The starting design was an 84-residue minibinder that laid two helices against an HTH arsR-type domain-containing protein from Bacillota.

Target sequence: MAEEIVTKLTADFFKTLSHPVRVGILRLLKDGERCVCEMIEELDIEQSNLSQHLGVMKKQGLIDSRKDGQKVMYRVIYPSVFDVVDAVEKTLSEQIAHSQSFLKFLK

Starting binder sequence: NNGVKDPAIRAEIRRMRKTAADIAASTARGIFSTHAAMEEILRRGPDSGEAKAALESLKKLLEALFDKFDAITAIQATLERLLQ

Folding the sequences together gives this model.
Amino acid sequence: MAEEIVTKLTADFFKTLSHPVRVGILRLLKDGERCVCEMIEELDIEQSNLSQHLGVMKKQGLIDSRKDGQKVMYRVIYPSVFDVVDAVEKTLSEQIAHSQSFLKFLK
Amino acid sequence: NNGVKDPAIRAEIRRMRKTAADIAASTARGIFSTHAAMEEILRRGPDSGEAKAALESLKKLLEALFDKFDAITAIQATLERLLQ
């Protein structure tokens, strides 16, 4: 695939993750499927707000849904997305540690 | 003391957890921008009186931001424990 196309698709992928609610949804789904009611409770948001974010992620093809009785269950389609989240968390930890060491060195 | 079981109180704790996370993120952004500003002054040569005064002010700000960040992350840890 051409480098320019991959660059654009990569940017669109990160745009889908560029919201705290959607990062939170990914974290809730890390260990398996969750129903909408569980996600509403854990994220402390309104159903309509959650529905909008789930729609964005589903349109990108990151999550899928299925009915389980009266519940709608969501899951992450590609678990490799968690490698991306983990890499960001590692970078943020390195940023904090670097600033902390900088401050300590100035003393 | 282990987790809180009352659903209404748990909902309140989750809301407080969200607020604490917002504060922590804002504080971290302040840490990163303050550190970056100090690095720029050092790169340009910190020998003027204005540069030295700015560095001292930013150092005090960075210290305060880390104090705040440490406090809010301790609060977050307590809120997580109450939800377990």

All structures and binding effects described here were computed, and none was measured.

The binder met the target in two places. At a charged patch, Arg14 and Arg17 of its first helix formed salt bridges with target Glu41 and Glu42, while its Arg15 lay against target Asp44. The larger patch ran along the target's C-terminal helix, from Gln95 to Leu106 just beyond it. There the binder supplied Phe32, His35, Met38, Glu39 and Leu42 from its first helix, and Lys59, Leu62, Glu63, Phe66 and Phe69 from its second. Each mutant was compared with its parent, the best design up to that point.

The first mutant combined A28P and F69V, and predicted affinity fell sharply. In the parent, binder Ala28 grazed target Ile96 and binder Phe69 rested against it, but the mutant could not be placed reliably on the target. Proline may have distorted the first helix, or valine may have been too short to reach from the second. The two effects could not be separated.

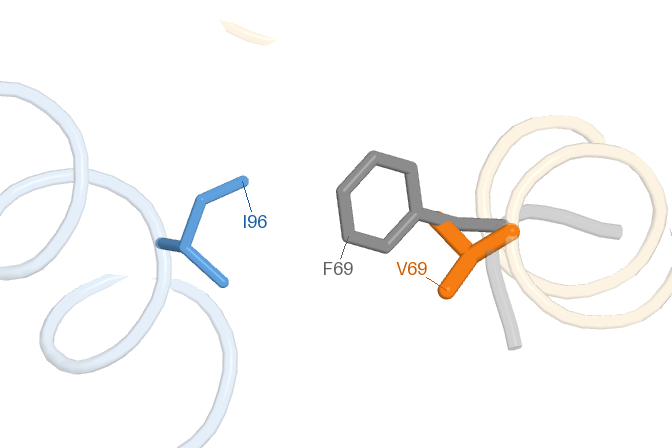
F69V near target Ile96, superimposed on the parent's pose, with the old side chain in gray, the new one in orange and the target residue in blue. In every panel, a dashed line is a polar contact in that particular model; the description keeps to bonds found in a majority of the models.

With L42F, in the first helix, predicted binding was much weaker. Binder Leu42 had leaned on target Phe102, and no convincing complex emerged after the edit. Several binder side chains already surrounded that target ring, so a larger, stiffer residue probably lacked room.

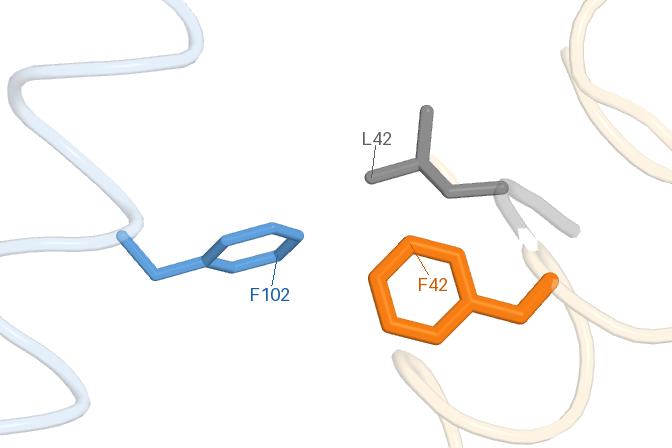
L42F beside target Phe102.

R15S brought a large predicted loss. Binder Arg15 had lain against Asp44 in a target loop, and with serine the binder's position became uncertain. A long, positive side chain plausibly suited this acidic spot in a way that a short, neutral one could not.

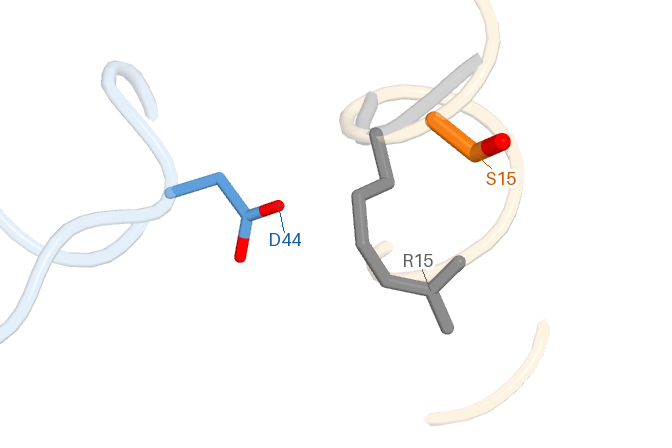
R15S near target Asp44, superimposed on the parent's pose.

F66Y underperformed in silico. Binder Phe66 had covered target Ser99, Gln100 and Leu103. Tyrosine hydrogen-bonded to the backbone of target Ile96 and Gln100 but gave up Leu103, and binder Leu62 lost touch with target Phe102. The new bonds apparently did not repay the lost hydrophobic packing.

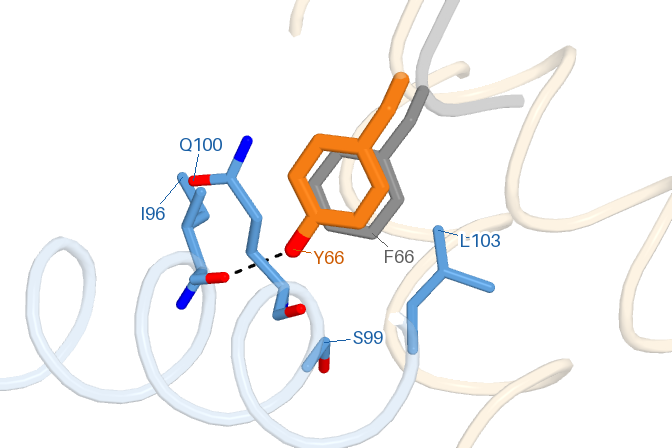
F66Y with target Ile96, Ser99, Gln100 and Leu103.

F66Q, at the same position, was predicted to be tolerated. Glutamine touched only target Gln100, to which it also made a hydrogen bond. Pairing with this polar neighbor may have offset the missing ring, but with no clear gain the edit was not kept.

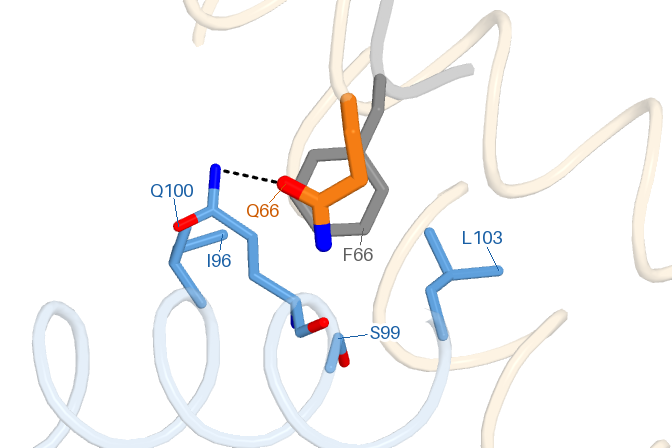
F66Q with target Ile96, Ser99, Gln100 and Leu103.

E63L was predicted to be severely damaging. Binder Glu63 had sat against target Leu103, so leucine might have seemed a natural match, yet the mutant had no dependable bound arrangement. The original contact did not explain this result.

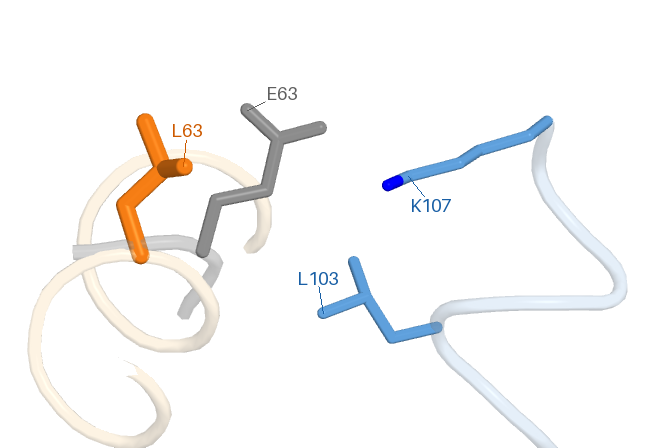
E63L near target Leu103 and Lys107, superimposed on the parent's pose.

When L62E and F69I were made together in the second helix, predicted affinity fell steeply. Binder Leu62 had nestled against target Phe102 and Leu103, and binder Phe69 against target Ile96. The mutant's placement was too uncertain to assign new contacts. A charge among hydrophobic groups was a likely cost, although replacing the ring with isoleucine could also have contributed.

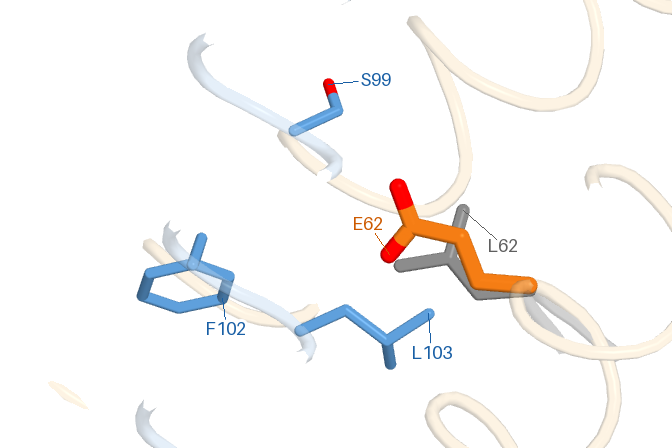
L62E with target Ser99, Phe102 and Leu103.

L62Y made predicted binding weaker. Tyrosine retained leucine's contacts with target Phe102 and Leu103 and also reached target Ser99, hydrogen-bonding to its backbone. The loss was not evident from these contacts, though the added bulk or the cost of taking a hydroxyl out of water may have mattered.

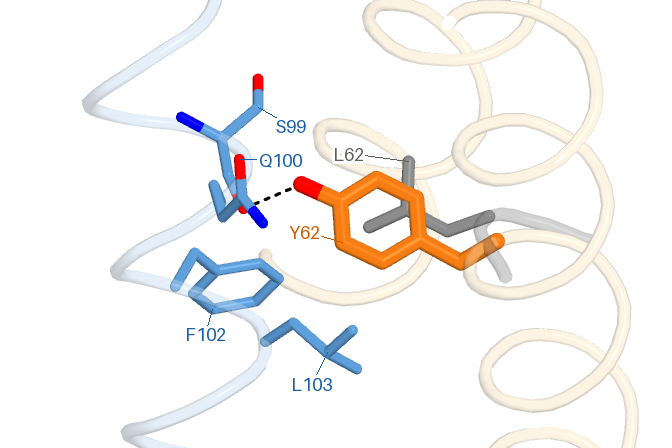
L62Y with target Ser99, Gln100, Phe102 and Leu103.

F66T underperformed badly in silico. Where phenylalanine had spanned target Ser99, Gln100 and Leu103, threonine yielded no trustworthy complex. Since glutamine had been tolerated, polarity alone was an unlikely cause. Threonine is shorter and branches next to the backbone, which may have limited its reach and strained the binder's helix.

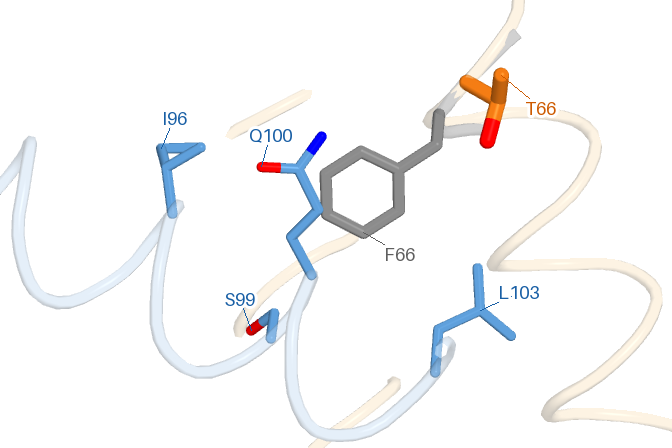
F66T near target Ile96, Ser99, Gln100 and Leu103, superimposed on the parent's pose.

K59Y left predicted affinity essentially unchanged. Binder Lys59 had touched target Leu106, and tyrosine extended this contact to target Leu103 and Lys107. Extra coverage at the target's chain end, which may be mobile, seemed to be worth little, and the starting design remained the parent.

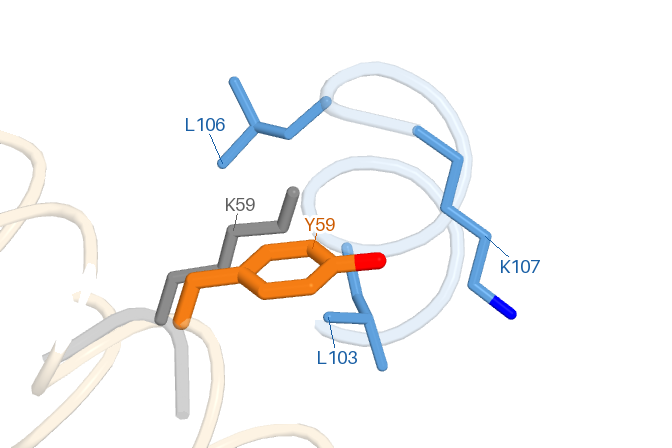
K59Y with target Leu103, Leu106 and Lys107.

A11Y produced a heavy predicted loss. Binder Ala11, early in the first helix, had no lasting contact with the target, and the mutant found no well-defined position. Contacts offered no explanation, although a large ring might have disturbed the binder's own packing.

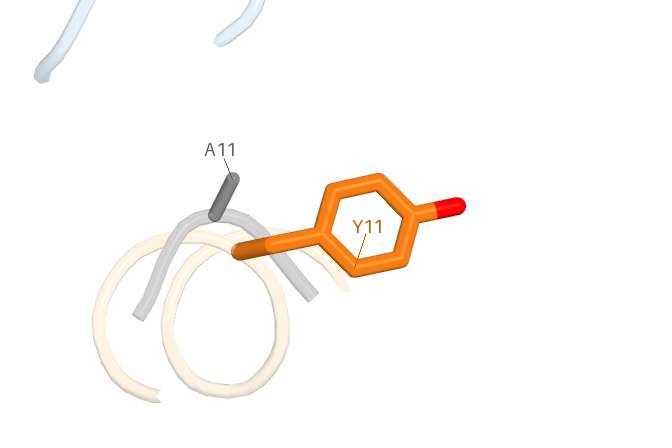
A11Y superimposed on the parent's pose, with no target residue close enough to draw.

The mutant carrying I13L and A28V outperformed the parent in silico. Both sites lay in the binder's first helix, where position 13 had no persistent target contact before or after. At position 28, alanine had only brushed target Ile96, whereas valine settled against it. A snugger hydrophobic fit was a reasonable explanation, but leucine also favors helices more than isoleucine does, so neither edit could take sole credit. Both were carried forward in the new parent.

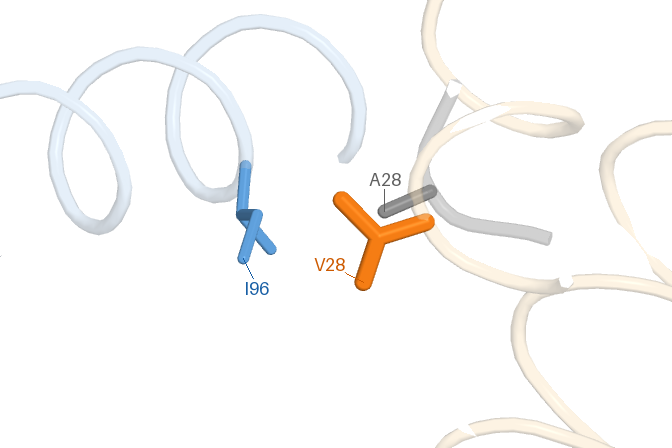
A28V beside target Ile96.

Adding R17N and I31H to this parent made predicted binding far weaker. Binder Arg17 had held target Glu42 through a salt bridge and a backbone hydrogen bond, while binder Ile31, farther along the same helix, had skimmed target Ser99. No credible complex was obtained for the mutant. Asparagine lacked arginine's charge and reach, which may account for the loss, though histidine could have shared the blame.

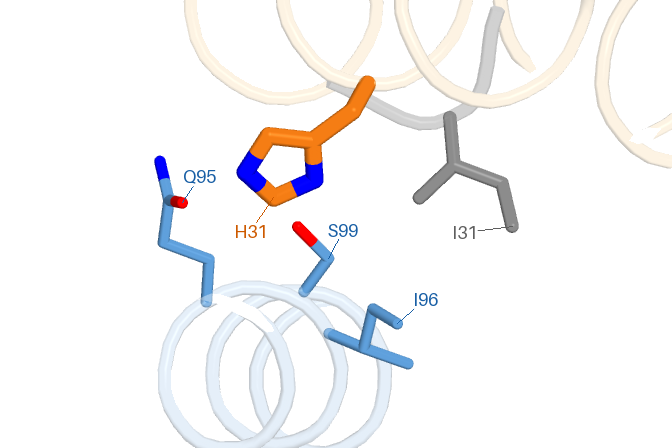
I31H near target Gln95, Ile96 and Ser99, superimposed on the parent's pose.

F66L with K68M was predicted to be neutral. In this parent, binder Phe66 touched target Ile96, Ser99, Gln100 and Leu103, of which leucine retained only Gln100. Nearby binder position 68 made no consistent target contact as either residue. The ring again appeared dispensable, unless methionine compensated indirectly, and neither edit was kept.

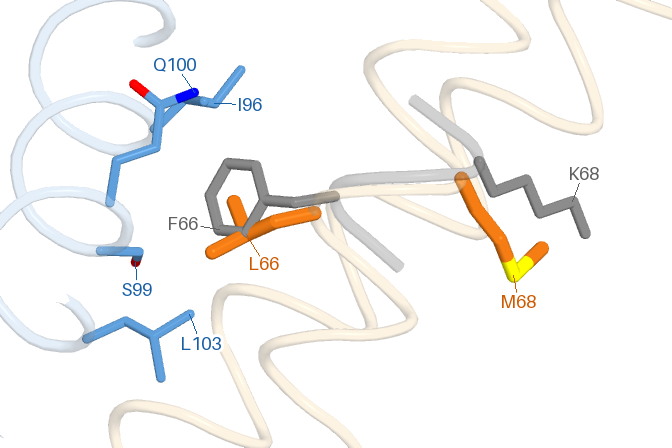
F66L and K68M with target Ile96, Ser99, Gln100 and Leu103.

Pairing K18R with F66L also left predicted binding about the same. Binder Lys18, in the first helix, had made only glancing contact with target Leu43, Asp44 and Ile45, whereas arginine formed a salt bridge with Asp44 and a hydrogen bond to its backbone. Binder Leu66 touched target Gln100 and Leu103, and binder Lys59 now reached Leu103 too. The effects may have been small or may have cancelled, and the parent was retained.

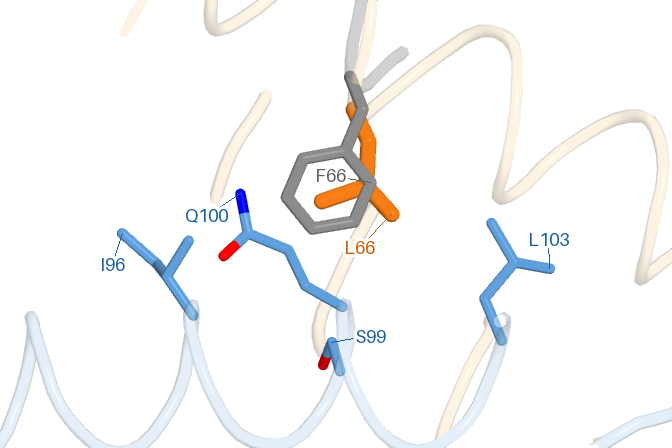
F66L with target Ile96, Ser99, Gln100 and Leu103.

With L58D, predicted affinity rose. Neither leucine nor aspartate at this site in the binder's second helix made sustained contact with the target, so the gain was presumably indirect, perhaps through a change in how the helices sat together. The edit was kept.

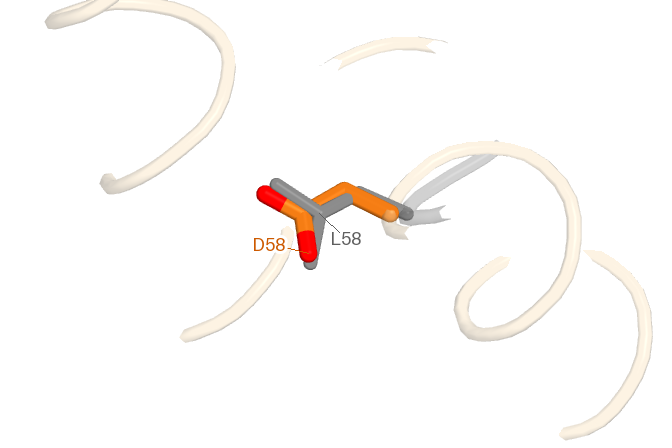
L58D, with no target residue close enough to draw.

The best design overall thus carried I13L, A28V and L58D. Its predicted binding was far stronger than that of the starting design, and its interface was modelled with confidence.

Final binder sequence: NNGVKDPAIRAELRRMRKTAADIAASTVRGIFSTHAAMEEILRRGPDSGEAKAALESDKKLLEALFDKFDAITAIQATLERLLQ

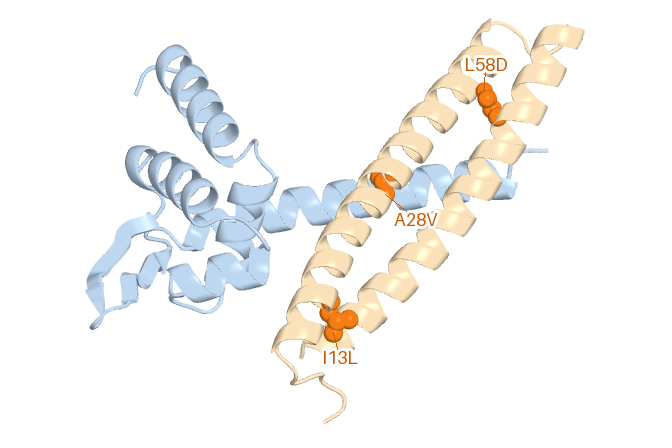
The final complex, with the target in pale blue, the binder in pale orange and the side chains changed by I13L, A28V and L58D as orange spheres.

For this target, the predictions favored long, positive side chains facing its acidic Glu41, Glu42 and Asp44. In the final model, binder Arg14 and Arg17 formed salt bridges with target Glu42, and binder Lys18 hydrogen-bonded to the backbone of target Asp44. Along the target's C-terminal helix, they favored mostly hydrophobic residues of fitting size: binder Val28, Phe32 and Phe69 around target Ile96, and binder Met38, Leu42 and Leu62 around target Phe102. Binder His35 added a hydrogen bond to target Ser99, while binder Glu39 and Glu63 lay against target Phe102 and Leu103, respectively.

Elsewhere in the binder, position 66 accepted phenylalanine, glutamine or, in paired edits, leucine. Position 59 accepted lysine or tyrosine, and position 58 did better with aspartate than leucine. The predictions argued against the aromatic replacements tried at 11, 42 and 62, tyrosine or threonine at 66, serine at 15 and leucine at 63. They also disfavored the pairs A28P with F69V, L62E with F69I, and R17N with I31H. Extra contacts or hydrogen bonds alone were no assurance of a predicted gain.